Researcher: A tryptophan in a loop stands out at this site on the target, a uracil-DNA glycosylase family protein from Brevundimonas.

The target sequence is: MDAERIQLEYERRQLIAPAQRWGWSFMYVPAARMTSAKVVLIGLNPGGSQLDPPNEWDYQNGENAYVDESWRGLEAGEHHLQVEVRSLFEALGVSASDVFAANLVPFRSPSWDRLPDRRGALAFGRELWRWVLSQSRARVFVSLGKRAGEEIAQLIGATLESSTAAGWGPQTIDTYRNNAGQVVLSLPHLSRFKIFGNGRTIARDHVAETARRVL

The starting design, a 91-residue minibinder, is: MEEYIEKFEEIIRDYEEAAGAAENDEEYLNALATLDWQLVNLHSAVFNAMDSGELSEEEQEAAEQLTDRIEKTMDAVKEEALALADKIDAQ

Predicted complex (target, then binder):
Amino acid sequence: MDAERIQLEYERRQLIAPAQRWGWSFMYVPAARMTSAKVVLIGLNPGGSQLDPPNEWDYQNGENAYVDESWRGLEAGEHHLQVEVRSLFEALGVSASDVFAANLVPFRSPSWDRLPDRRGALAFGRELWRWVLSQSRARVFVSLGKRAGEEIAQLIGATLESSTAAGWGPQTIDTYRNNAGQVVLSLPHLSRFKIFGNGRTIARDHVAETARRVL
Amino acid sequence: MEEYIEKFEEIIRDYEEAAGAAENDEEYLNALATLDWQLVNLHSAVFNAMDSGELSEEEQEAAEQLTDRIEKTMDAVKEEALALADKIDAQ
């Protein structure tokens, strides 16, 4: 598996949906992190509506884009999603360098619901992540959103252990576990839900407890 | 299509009632969070209907207008919820 395989599939998808020109992006860390990381952070797909953006296999300009990249013209690491993800890392007790962060589906769209042929995209995402998982040593998988969490849980044979309050409206954290003791923490998407804000302990305590048991 | 439009209006009315009853910032934030969750679910349901191939041309146009309304509302809710959360975090 490599950038050419993703590019080929992106081009095949354009035959079905010629207007799909939003590019693709896979990893938010250097690819070498895949074999050493203790924690995997999984988004569903990259968002955006810019036409013909640069396609990106991995992040080479720093250690972890969630921490040290400038997003939306802000200072590096100051986007609200980046702030929430740093709080997540703190709750897990890991550094940004302990994390492999990537998208389940590398194909960009304005929103998940607007991605053409989402079933085919998920099938490709499963192929891509079987390859990732074949090399991964991670014990904890954290998803941004429920779809990505469900897909990863299925891929590692994890079953739902609990569904607990996230501390933000009706949102929940879904926890999956497999026979090997690996855990999926399926979170509400942190770009929309600030569950790790100051004084918000419900999600933070749950994540910390899970990390103590598994890492 | 009419059922989805009615559901959207119901979601908005329920939010307005919850927000009006909120006695503090945390209760107001909870109302915003509930609204966002319901809008995300409705947005997906409308797109599934649009993708089904079973909508008339008129229904397709109505569905596109509804998704635009939902997306604008979701954007406004997100902006307000994030600002409120920052206010609470600053205390």

How do the two meet?

Modeller: Every structure and binding effect I describe is computed rather than measured. The binder's helix 2 lies against target W168, P170 and F193 and reaches D113, R114 and R118. Helix 3 meets target H80, R114, W168, R192 and K194, among others. Each step mutates the best design so far, the reference, and is compared with it.

Researcher: What does Q91Y do at the binder's C-terminus?

Modeller: Q91Y is predicted to bind far worse. The glutamine sits in a loop with no stable target contact, yet the tyrosine variant has no reliable placement on the target. The contacts don't explain this.

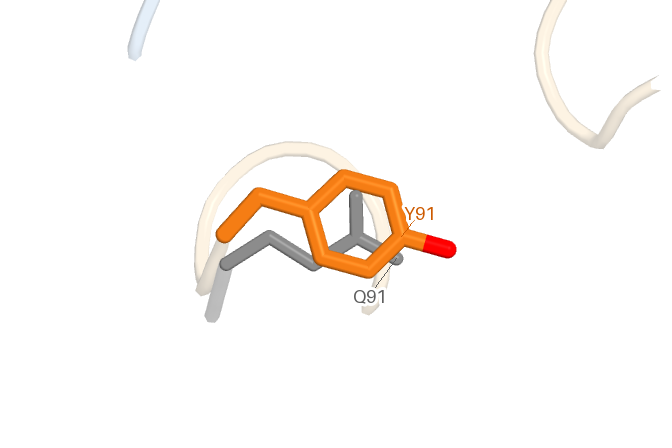
Q91Y, with the old side chain gray and the new one orange; target residues, blue in close-ups, are too distant to appear here. Dashes in these pictures mark polar contacts in a single prediction; the text counts only contacts that most of the models share.

Researcher: And W37Y, on helix 2?

Modeller: The modelled interface deteriorates sharply. W37 rests against target P170 and Q171, and with tyrosine no dependable complex emerges. Aromatic rings stack well on proline, so I infer that this loop needs the broader face of tryptophan.

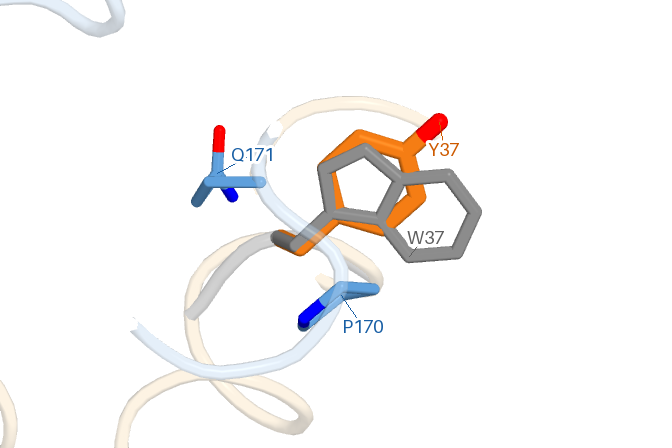
W37Y beside target P170 and Q171.

Researcher: What about I5V on helix 1 together with E26R on helix 2?

Modeller: The modelled interface improves, and this pair is carried into a new reference. Neither residue at position 5 holds a target contact. E26 forms a salt bridge with target R200, whereas R26 only grazes it. Meanwhile binder D89 switches its salt bridge from target K194 to R200, and binder A85 loses contact with target W168. Removing the glutamate may free R200 for a better-placed partner, but neither mutation is tested alone.

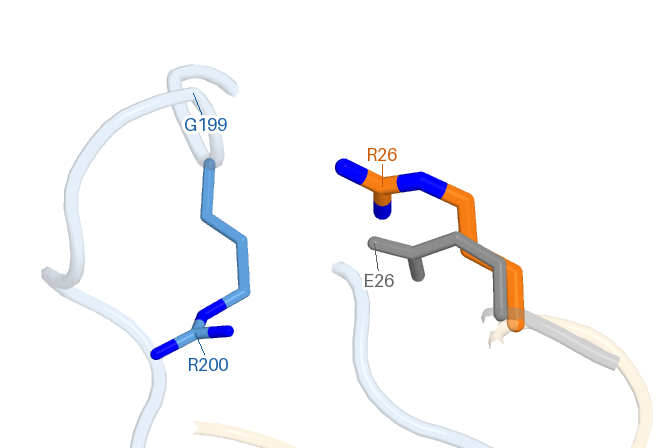
E26R near target G199 and R200.

Researcher: How does A85V, on helix 3, fare?

Modeller: It is predicted to bind much worse. A85 sits against target K194, and the valine variant cannot be placed with confidence. A branched side chain may be too bulky there, and valine also suits helices less well than alanine.

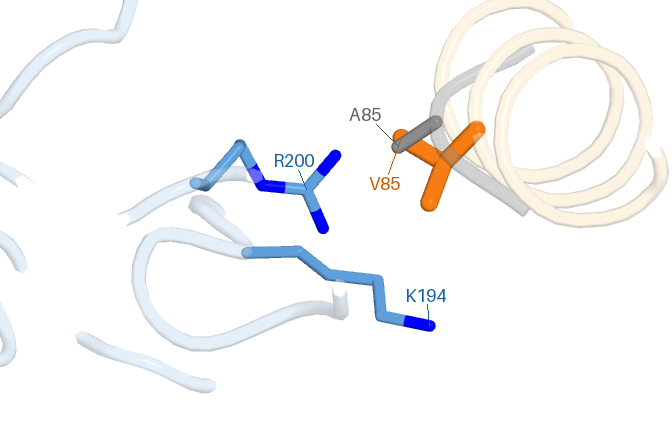
A85V with target K194 and R200.

Researcher: And L82R with A85L, on the same helix?

Modeller: The modelled interface deteriorates greatly. In the reference, L82 touches target H80 and K194, and A85 also meets K194; the variant's contacts are uncertain. Arginine could repel that lysine and leucine could crowd it, but this step cannot separate the two.

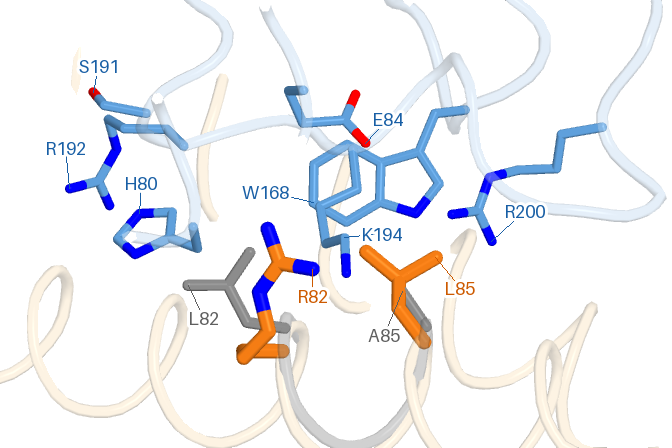
L82R and A85L among target H80, W168, R192, K194 and their neighbours.

Researcher: What happens with T34V, on helix 2?

Modeller: Predicted binding is far worse. T34 only brushes target P170, yet replacing its hydroxyl with a methyl leaves no trustworthy bound arrangement. So faint a contact doesn't account for the loss.

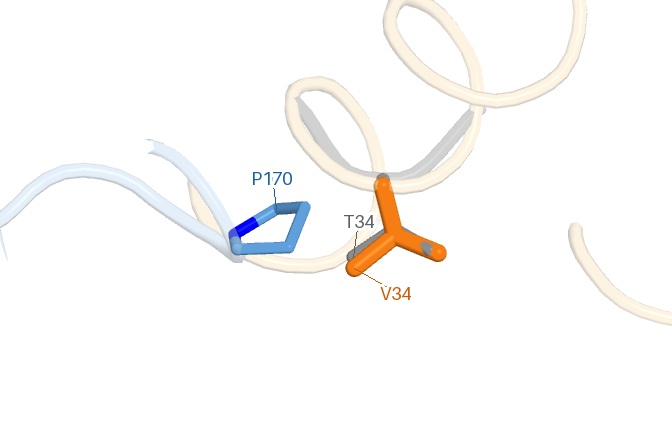
T34V next to target P170.

Researcher: What about A33Q on helix 2 plus E71K on helix 3?

Modeller: That pair is predicted to bind far worse, with no clear position on the target. A33 lies against target W168, where glutamine may not fit. E71 forms a salt bridge with target R114, which lysine would be expected to repel. Either mutation could be responsible.

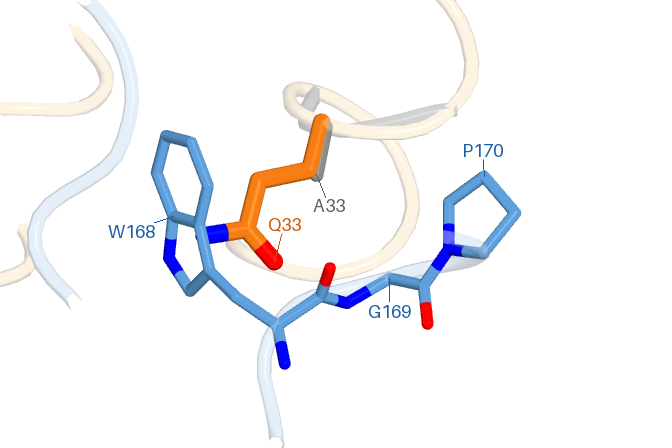
A33Q beside target W168, G169 and P170.

Researcher: And D36V, on helix 2?

Modeller: The modelled interface deteriorates severely. D36 pairs with target R192 and touches F193, while the valine variant finds no convincing fit. Valine cannot balance arginine's charge, so the missing salt bridge is a likely cause.

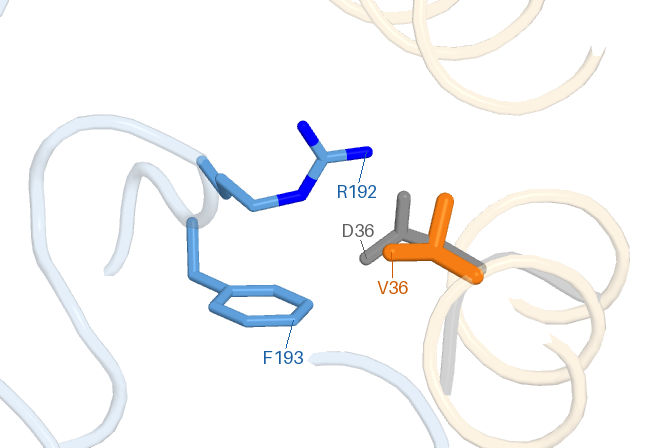
D36V with target R192 and F193.

Researcher: How about S44H on helix 2 with A85W on helix 3?

Modeller: This variant is predicted to bind much worse, and its placement is unreliable. S44 hydrogen-bonds to target D113, a geometry histidine may not reproduce. Tryptophan adds great bulk where A85 meets target K194. Crowding would fit all three larger residues at 85, although only A85V isolates that position.

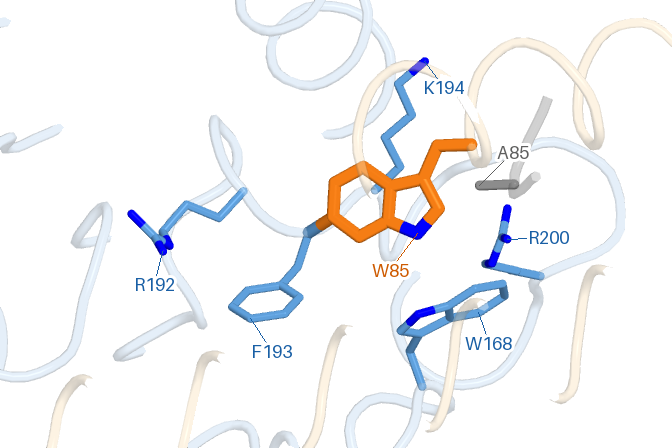
A85W among target W168, R192, F193, K194 and R200.

Researcher: What do D51Y on helix 2 and T67L on helix 3 do?

Modeller: Together they make the modelled interface deteriorate steeply, leaving no credible contacts to inspect. In the reference, D51 forms a salt bridge with target R118, while T67 scarcely reaches target R114. Losing the charge pair is plausible as a cause, but T67L may contribute.

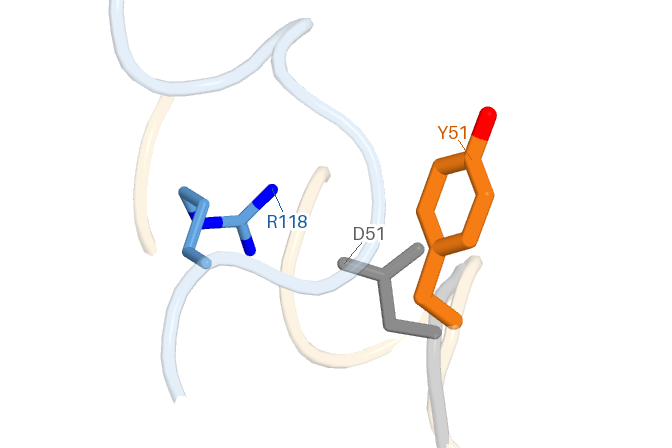
D51Y beside target R118.

Researcher: And F47S on helix 2 with D89S on helix 3?

Modeller: Binding is predicted to be far worse, with no well-defined complex. F47 lies against target D113 and R114. D89 touches target G197 and N198 and pairs with R200. Serine offers neither the ring's surface nor the acid's charge, so both ends of the interface may suffer, in unknown shares.

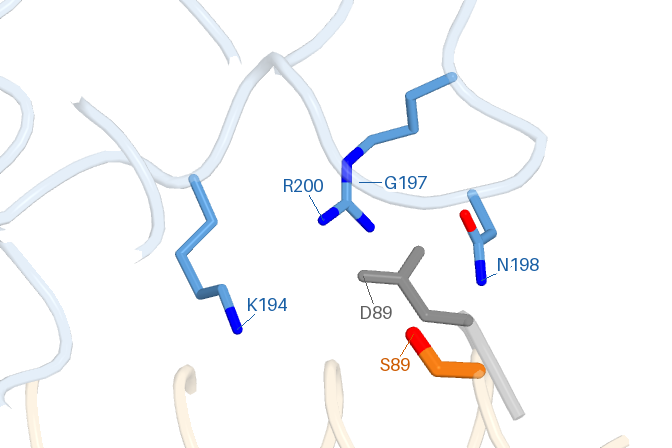
D89S with target K194, G197, N198 and R200.

Researcher: What does L29F do on helix 2?

Modeller: The modelled interface deteriorates heavily. L29 nestles against target W168, and the phenylalanine variant has no secure placement. Two aromatic rings can pack well, but this spot presumably lacks the room or the angle for a rigid ring.

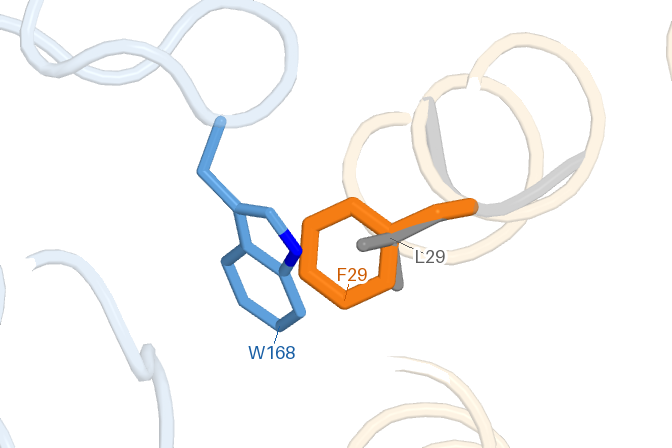
L29F next to target W168.

Researcher: What does L82F do on helix 3?

Modeller: L82F is predicted to bind better and joins the reference. Leucine contacts target H80 and K194; phenylalanine keeps both and also reaches W168 and R192. Nearby, binder M74 gains packing against target R192, and binder K78 gains hydrogen bonds to target H80 and the S191 backbone.

In exchange, binder N30 loses its hydrogen bond to the target's G169 backbone, and binder D36 and D89 lose packing against target F193 and G197, respectively. My inference is that the ring fills the space between aromatic and long basic side chains well enough to outweigh those losses.

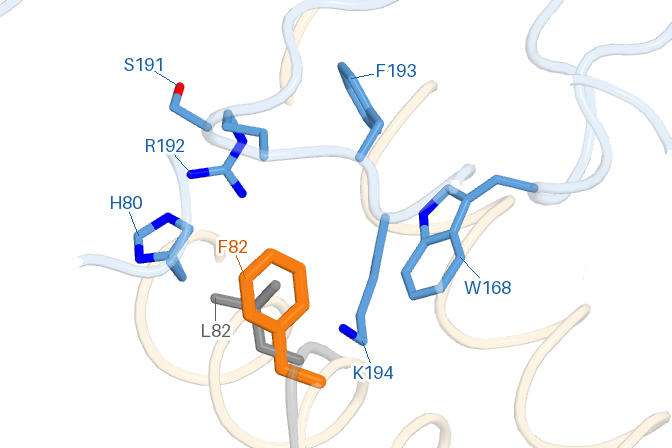
L82F among target H80, W168, S191, R192, F193 and K194.

Researcher: How about R26P on helix 2 with E71D on helix 3?

Modeller: Predicted binding is about the same, so the reference stays. Neither arginine nor proline at 26 has a lasting target contact, and D71 keeps the salt bridge with target R114 despite being shorter. Binder A85 loses its contact with target K194. Charge may matter more than length at 71.

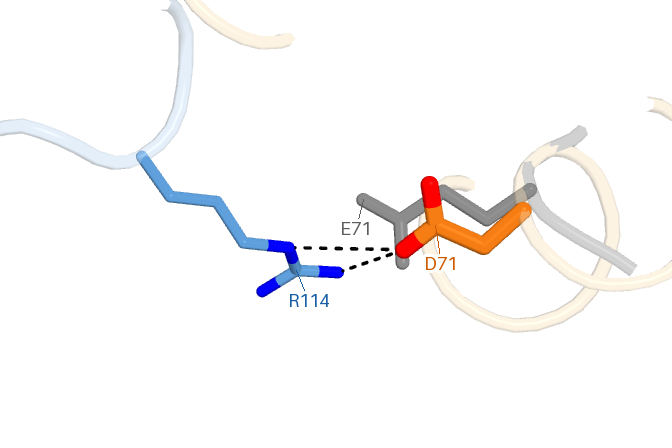
E71D beside target R114.

Researcher: And D68E, on helix 3?

Modeller: The modelled interface fares about equally, and the mutation is not kept. D68 forms a salt bridge with target R114, whereas E68 makes no persistent contact. That bridge seems dispensable, perhaps because binder E71 still pairs with the same arginine.

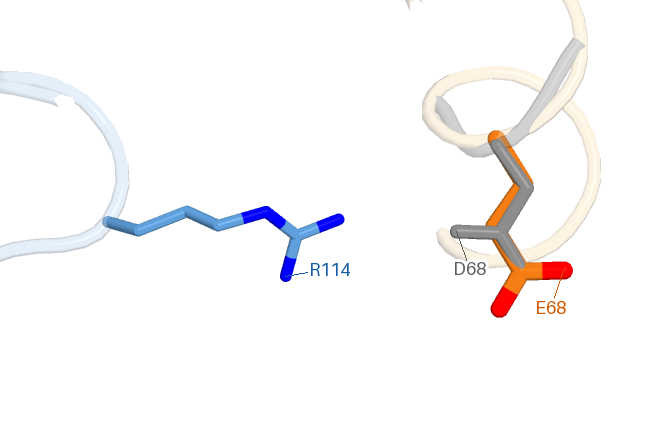
D68E near target R114.

Researcher: What about N48D, on helix 2?

Modeller: It is predicted to bind about as well, leaving the reference unchanged. N48 hardly meets target R118, while D48 forms a salt bridge with it. Binder D51 already pairs with that arginine, so a second acid may add little.

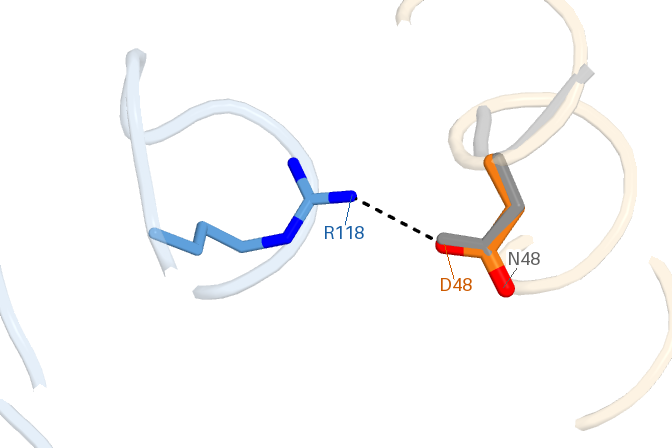
N48D with target R118.

Researcher: And E71Q with F82N, both on helix 3?

Modeller: The modelled interface deteriorates drastically, and the binder's position becomes uncertain. Glutamine removes the charge that pairs with target R114. Asparagine replaces the ring touching target H80, W168, R192 and K194 with a small polar group. Both losses could matter, and neither is isolated.

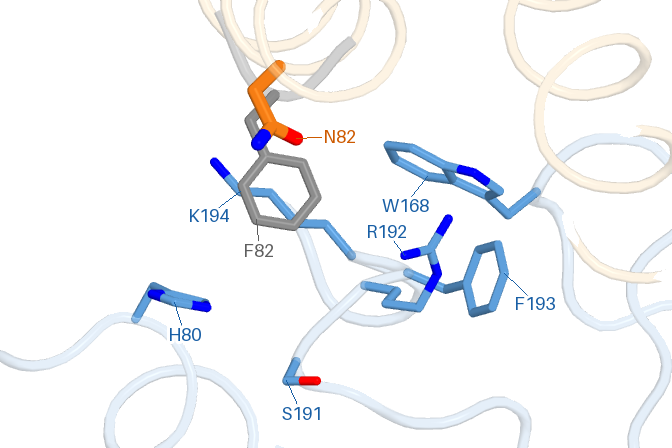
F82N among target H80, W168, S191, R192, F193 and K194.

Researcher: Which design is best overall?

Modeller: The one carrying I5V, E26R and L82F. It has a confidently modelled interface and is predicted to bind far better than the start.

Its sequence is: MEEYVEKFEEIIRDYEEAAGAAENDREYLNALATLDWQLVNLHSAVFNAMDSGELSEEEQEAAEQLTDRIEKTMDAVKEEAFALADKIDAQ

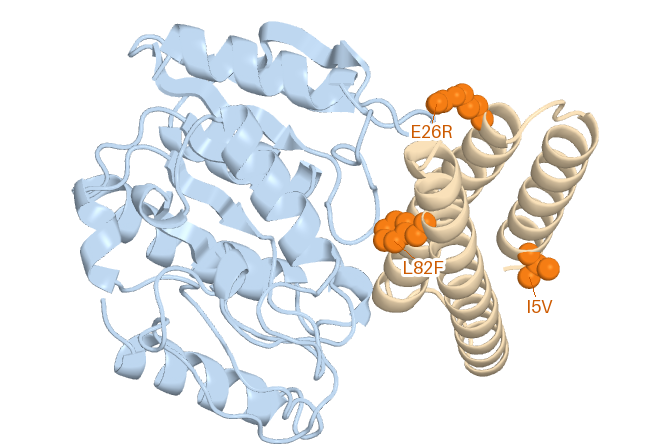
The whole final complex, with the target pale blue, the binder pale orange and the I5V, E26R and L82F side chains as orange spheres.

Researcher: So what does this target want from a binder?

Modeller: The predictions favor closely fitted nonpolar side chains around target W168: leucine at binder position 29, alanines at 33, 81 and 85, and phenylalanine at 82, with tryptophan at 37 against target P170.

They also favor acids facing the target's basic residues: binder D36 for R192, D51 for R118, glutamate or aspartate at 71 for R114, D86 for K194 and D89 for R200. Binder H43 and S44 hydrogen-bond to target D113, binder F47 covers D113 and R114, and binder K78 bonds to target H80. Of these, only D36 is tested alone; the rest rely on contacts or paired mutations.

The predictions argue against extra bulk at 85, phenylalanine at 29, a smaller ring at 37 and removing the acid at 36, while a second acid on an already paired arginine appears to add little. They also disfavor T34V and Q91Y, so a position with little target contact is not automatically safe to change.